# A minibinder for an Enterobacter DUF3828 protein

The target was a DUF3828 domain-containing protein from Enterobacter.

Target sequence: MKNILLLLFLFSSSTMAGYSDPIERAVAFNSWYVNQINKDAFPITDSNEIDKYVTASTMKKLRHAQDPRYAEEEFYDADMFLKAQYVGDDWAQNITAVAGDTDPVCVNVYIAFGKKQDHVVIDCMVKENNLWKVQSVSNAEFTRNLAVAN

Starting minibinder sequence: KWLPEERERGVDENIPDENLSEARLVEVKATWTELPDEIVYDRTITFKDKDGKEYRETTRSIWKKA

In silico complex, binder last:
Amino acid sequence: MKNILLLLFLFSSSTMAGYSDPIERAVAFNSWYVNQINKDAFPITDSNEIDKYVTASTMKKLRHAQDPRYAEEEFYDADMFLKAQYVGDDWAQNITAVAGDTDPVCVNVYIAFGKKQDHVVIDCMVKENNLWKVQSVSNAEFTRNLAVAN
Amino acid sequence: KWLPEERERGVDENIPDENLSEARLVEVKATWTELPDEIVYDRTITFKDKDGKEYRETTRSIWKKA
């Protein structure tokens, strides 16, 4: 038995790797989510499966926004997780963590969609009950700033 | 709970319009400076256009407890 190979498999087969690695968790969430949207599902209210990936406080807010009584108070112009009004044709097969950083609240995972990797979101990953979950999502796009250095 | 306020944002050079839709994020560098009542968070994002030229966006945020 080769000890080096066993160490690699044990690391790779760390049974909760998706739960202990915020990068893997962020990729897994976005892959699952895009596939749900491509099936015309509405994961926020269709079941509790999204609760495996997204924090309880965020899901409470998003589900509250789906109640007709509060819909006009919490209007969203684009999908809260994809930050887009569309799903690209090649996104389901091309979801990649391209960068990361840490701020005082989150481990931030930068997720690129598509072969061109020209649509990028930032997943704020936090630990909830020892599981890495999405707290919030923002855009990562180049800011055109004509006032550079002035 | 830490709450951010963005204080500065700048770019070293704008991506030409014809290259913007094909620019991709290739690197993020971030640092923290811890002060008694705040954390200064500095981030630089590097984008690469279709011709391989790199462009950088830098932000500074101040984080304070709510």

All structures, and all gains and losses in binding, were computed rather than measured.

## The binder's loop and sheet near target Phe142 and Asp101

The first candidate carried Asn14Ile, Ile15Leu and Arg43Phe, a combination predicted to reduce affinity sharply. In the starting binder, loop residue Asn14 hydrogen-bonded to the backbone of target Asn145, Ile15 lay against target Phe142, and Arg43 on strand 3 hydrogen-bonded to target Tyr110. Both polar side chains became hydrophobic, but the variant yielded no reliable pose to show which change mattered.

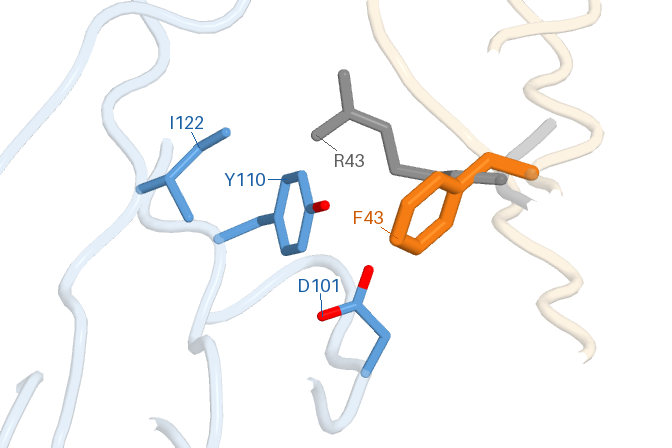
Arg43Phe overlaid on the earlier pose, with the old side chain gray, the new one orange, and target Asp101, Tyr110 and Ile122 blue. Throughout, dashed lines are the polar contacts of just the one model drawn; some don't hold up in repeat predictions, and the text doesn't count them.

In terms of predicted binding, Asn14Ile with Trp32Arg and Phe47Arg was a large step backward from the starting design. Binder Trp32 on strand 2 had hydrogen-bonded to the backbone of target Thr102 and covered Asp103 and Pro104, while binder Phe47 on strand 3 had met target Glu141 and Phe142. The variant could not be placed with confidence. Flexible, charged arginines may have been poor substitutes for those rings.

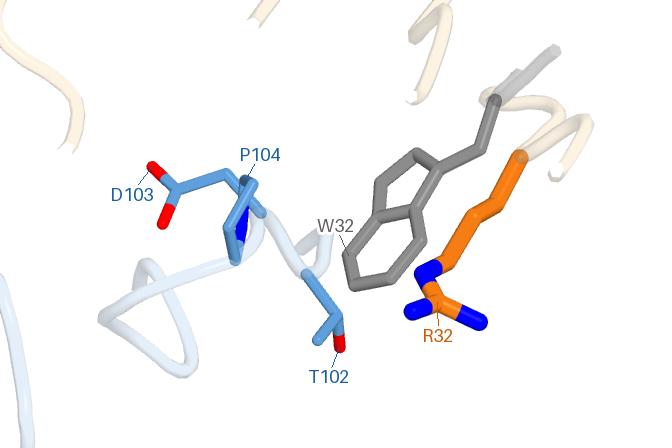
Trp32Arg beside target Thr102, Asp103 and Pro104.

The complex bearing Ile15Phe, Ala30Phe and Tyr55Ile was predicted to be far looser than the starting one. Binder Ile15 and strand 4's Tyr55 had both touched target Phe142, and binder Ala30 on strand 2 had sat against target Asp101. A ring might have crowded the alanine's site, but no dependable pose emerged to check this. The starting design remained the current lead.

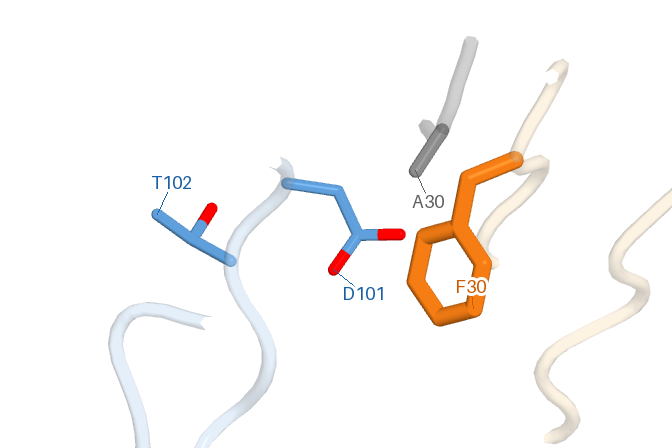
Ala30Phe beside target Asp101 and Thr102.

## The patches around target Pro104 and Val120

Grafting Trp32Leu, Phe47Trp and Trp63Phe onto the current lead improved its predicted grip. The pose shifted, and the larger Trp47 rested on target Val120 and Ala140, hydrophobic partners suited to an indole. Binder Phe63 on strand 4 kept the tryptophan's contacts with target Asp103, Pro104 and Val105, whereas Leu32 lost the hydrogen bond and only grazed the target.

Elsewhere, binder Tyr41 gained packing against target Asp101, while binder Val11 left target Phe142, Leu25 left target Tyr110, and Arg24 lost its hydrogen bond to target Gln117. No single change could be credited, and all three were carried forward.

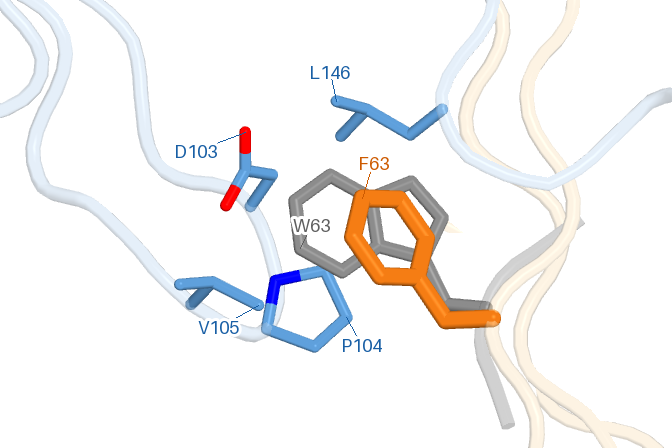
Trp63Phe near target Asp103, Pro104, Val105 and Leu146, with the old binder overlaid on the new pose.

For the Leu32Phe candidate, computed affinity declined. The ring packed against target Asp103, but binder Ala30 lost target Asp101, and binder Glu5 came close to target Asp103. Repulsion between those carboxylates may have outweighed the added packing, and Leu32 was kept.

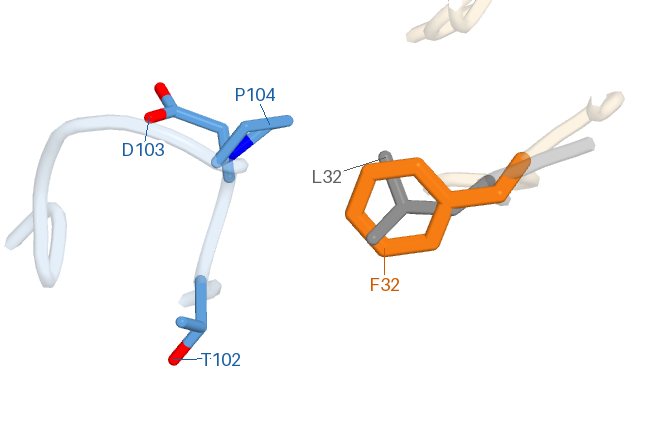
Leu32Phe beside target Thr102, Asp103 and Pro104.

Under Ile15Leu, Arg43Phe and Ile62Val, the modelled interface became much weaker. In the current lead, Ile15 and strand 4's Ile62 had no lasting target contact, and Arg43 only brushed target Asp101, Tyr110, Ile122 and Thr143. Those sparse contacts did not explain why the variant lacked a reliable pose. Ile15Leu and Arg43Phe had now fared badly together twice, but were never separated.

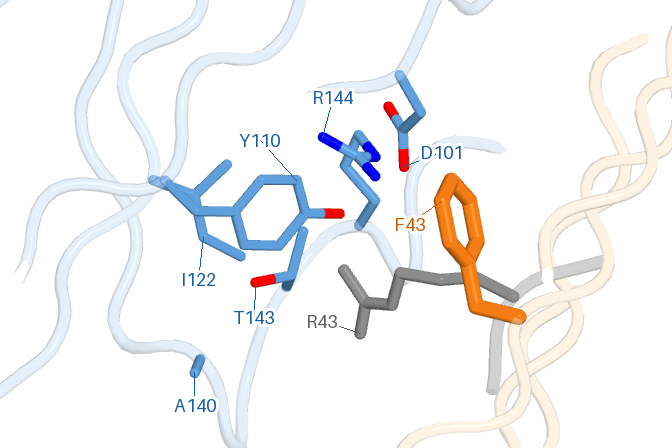
Arg43Phe overlaid on the earlier pose, near target Asp101, Tyr110, Ile122 and Thr143.

The combination of Val11Gly, Glu22Asp and Trp47Tyr was predicted to reduce affinity. Binder loop residue Glu22 had formed a salt bridge with target Lys116; in the shifted pose, the shorter Asp22 instead sat near negatively charged target Asp118. Tyr47 kept target Ala140 but lost Val120, although binder Leu25 regained target Tyr110. Position 11 on strand 1 held no steady contact either way. Poorer charge pairing and the smaller ring were both plausible costs.

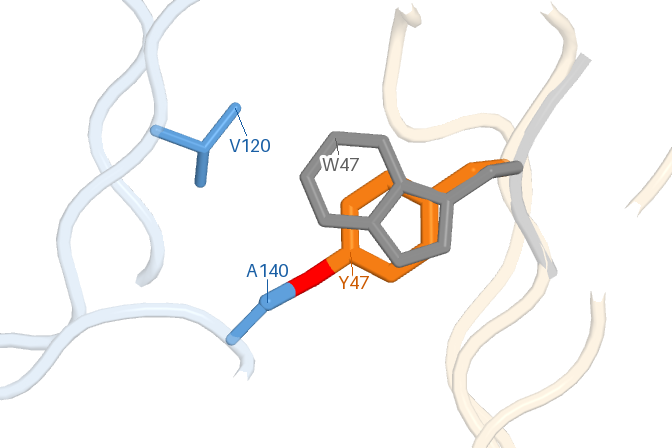
Trp47Tyr beside target Val120 and Ala140.

For predicted binding, Phe63Leu alone was a major setback from the current lead. No trustworthy pose remained, whereas both tryptophan and phenylalanine had covered target Asp103, Pro104 and Val105. Aromatic faces stack well on proline, so this patch probably needed a ring as well as hydrophobicity.

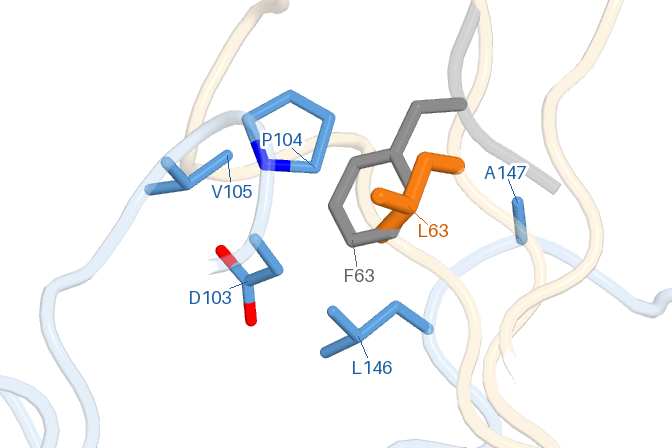
Phe63Leu overlaid on the earlier pose, near target Asp103, Pro104 and Val105.

## The binder's loops and middle strands

The complex bearing Asp17Glu was predicted to be tighter than that of the current lead. In the starting design, loop residue Asp17 had formed a salt bridge with target Arg144, but that was already gone, and Glu17 made no stable contact either. The pose shifted, bringing binder Val11 and Ile15 onto target Phe142 and binder Leu32 onto target Asp103. The benefit therefore seemed indirect. This candidate became the current lead.

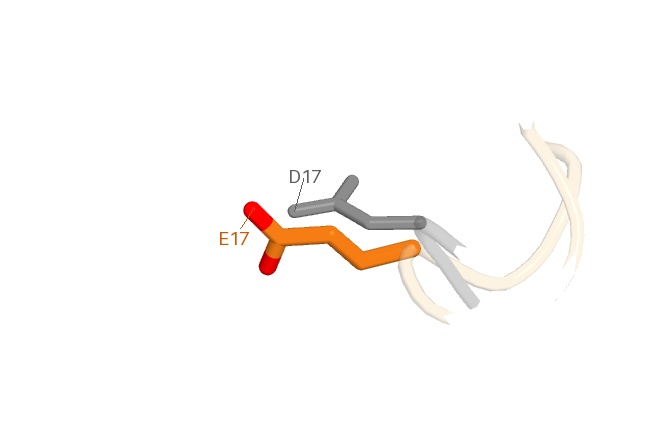
Asp17Glu with the old binder overlaid on the new pose and no target residue close enough to draw.

Introducing Pro36Gly into the current lead loosened its modelled grip. Neither residue at this loop position engaged the target steadily. Binder Arg9 gained target Leu146, but binder Leu32 lost target Asp103. Replacing rigid proline with glycine may have relaxed the loop following strand 2.

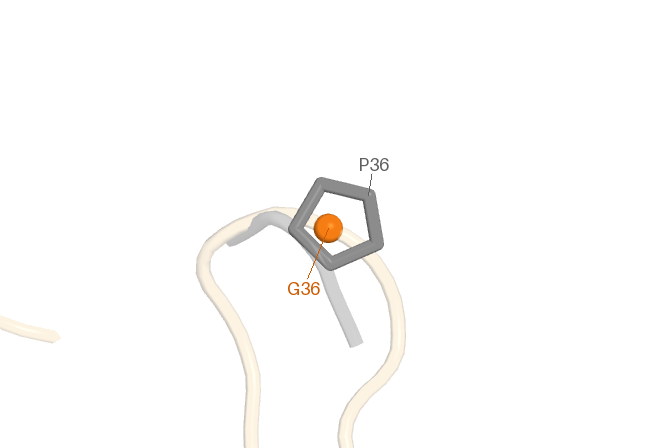
Pro36Gly, with no target residue near enough to show.

For Leu25Val, on strand 2, predicted affinity fell steeply. Both side chains touched target Val120, but the surrounding contacts rearranged: binder Leu32 traded target Asp103 for Pro104, Val28 gained target Asp101, and Ile45 gained target Tyr110. Leucine's longer reach may have seated the sheet better, though the contacts did not explain the size of the loss.

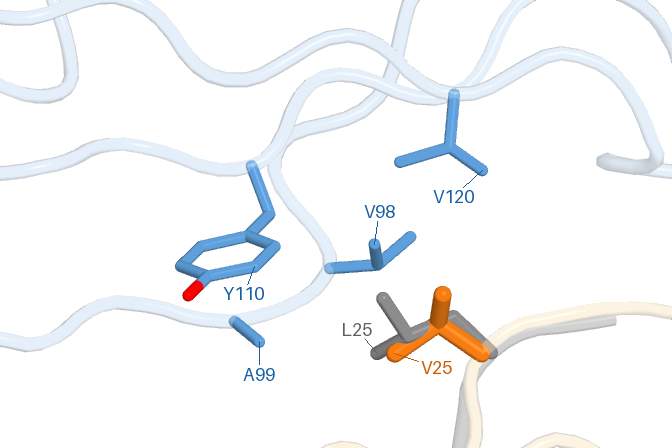
Leu25Val beside target Val98, Ala99, Tyr110 and Val120.

Under Lys48Arg, on strand 3, the interface was computed to weaken. The change preserved charge, and neither side chain held a target contact. The pose nevertheless moved and binder Tyr55 came off target Phe142, a possible source of the decline.

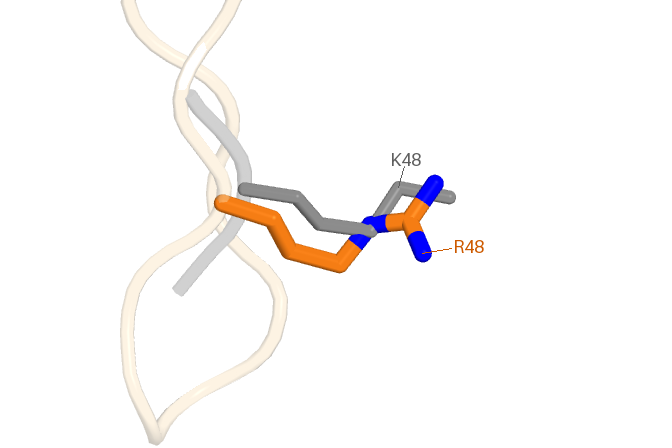
Lys48Arg, with no target residue in drawing range.

Thr33Glu, on strand 2, was an affinity-reducing change in the predictions. The position had no persistent target contact before or after. Binder Val28 gained target Asp101, and Tyr41 gained packing and a hydrogen bond at target Thr102. These apparently failed to offset the separation of binder Ala30 and Leu32 from target Asp101 and Asp103, respectively.

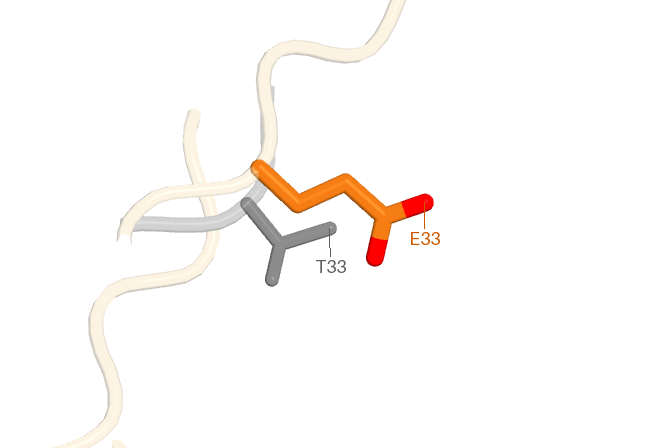
Thr33Glu, with no target residue close enough to appear.

## The rim near target Arg144 and the binder's tail

In predicted binding, Gly10Thr with Leu20Gln and Val40Ile was a step back from the current lead. Binder positions 10 and 40, on strands 1 and 3, still lacked steady target contacts. In the loop, Gln20 lay against target Arg144, which leucine had only skimmed, and binder Glu22 gained a backbone hydrogen bond to target Asp118. The likely cost lay elsewhere: binder Val11 and Tyr55 lost target Phe142, and Leu32 lost target Asp103.

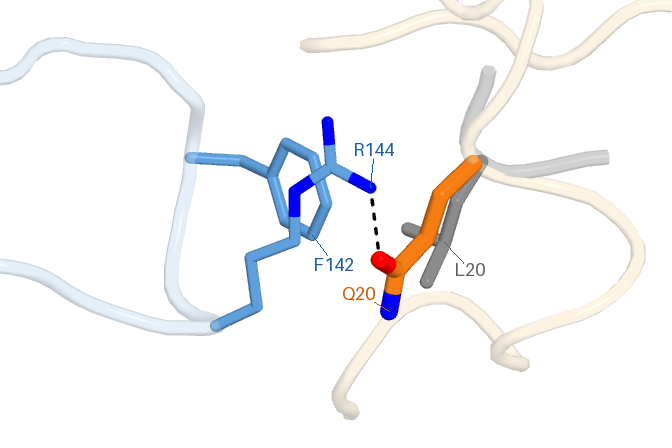
Leu20Gln beside target Phe142 and Arg144.

With Leu20Gln alone, the complex was expected to be looser than with the current lead. Glutamine now met target Thr143, and binder Tyr55 again lost target Phe142. This polar replacement thus appeared sufficient to disturb that aromatic pairing.

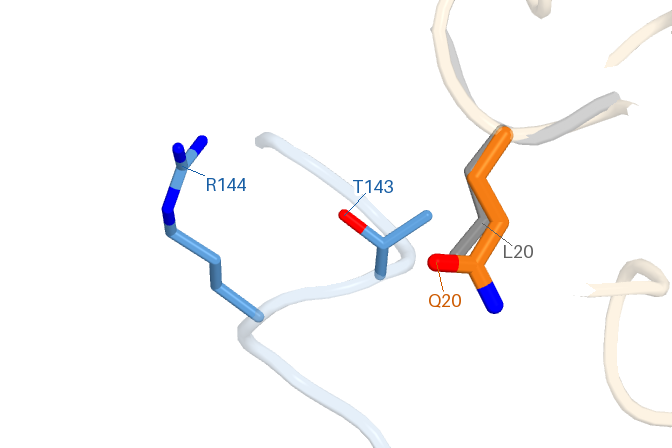
Leu20Gln beside target Thr143 and Arg144.

Adding Ala66Val to the current lead weakened its predicted hold. Neither version of the binder's terminal residue touched the target consistently. Binder Leu32 lost target Asp103, but the contacts did not reveal why.

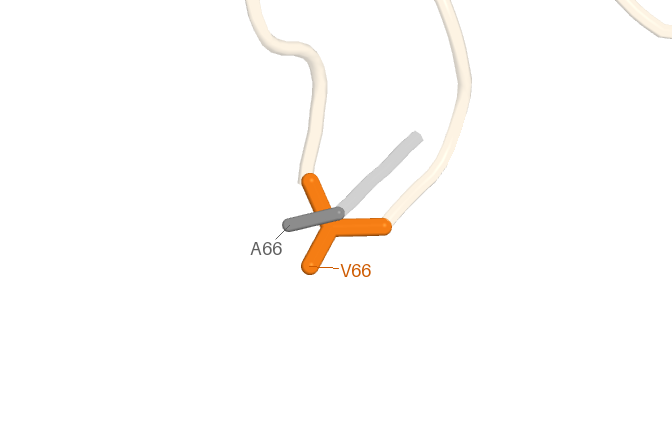
Ala66Val with the old binder overlaid on the new pose and no target residue near enough to draw.

## The whole interface

The best design carried Asp17Glu, Trp32Leu, Phe47Trp and Trp63Phe. It was predicted to bind far better than the starting design, and its interface was modelled with confidence.

Final sequence: KWLPEERERGVDENIPEENLSEARLVEVKATLTELPDEIVYDRTITWKDKDGKEYRETTRSIFKKA

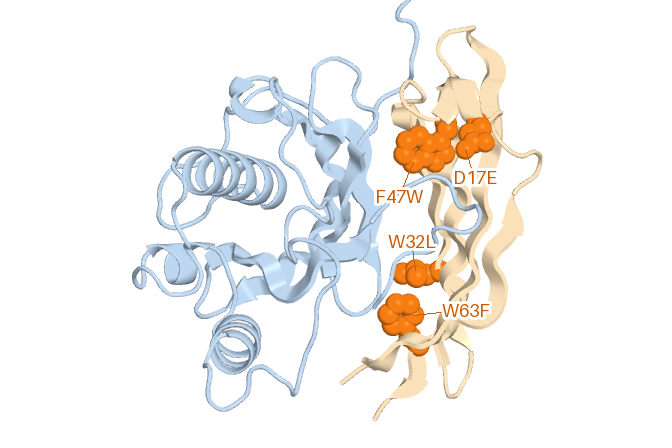
The final complex, with the target pale blue, the binder pale orange, and side chains differing from the start as orange spheres.

The predictions favored aromatic side chains at two binder sites: phenylalanine at 63 over target Asp103, Pro104 and Val105, and tryptophan at 47 across target Val120, Ala140, Glu141 and Phe142, although position 47 was never changed alone. They preferred leucine to valine at 25, against target Val120, and leucine to phenylalanine at 32, against target Asp103. Binder Val11, Ile15 and Tyr55 supplied hydrophobic cover for target Phe142, with Glu17 apparently helping indirectly. The favored design also kept polar links from binder Tyr41, Arg43, Glu57 and Glu22 to target Asp101, Tyr110, Thr143 and Lys116, respectively.

Among single changes, the predictions most strongly disfavored removing the ring at 63 or shortening Leu25. Warnings against arginine at 32 and 47, phenylalanine at 30 and 43, and aspartate at 22 rested only on combined changes. Even changes outside the contact surface often lowered predicted affinity, typically alongside the loss of binder Leu32 on target Asp103 or binder Tyr55 on target Phe142.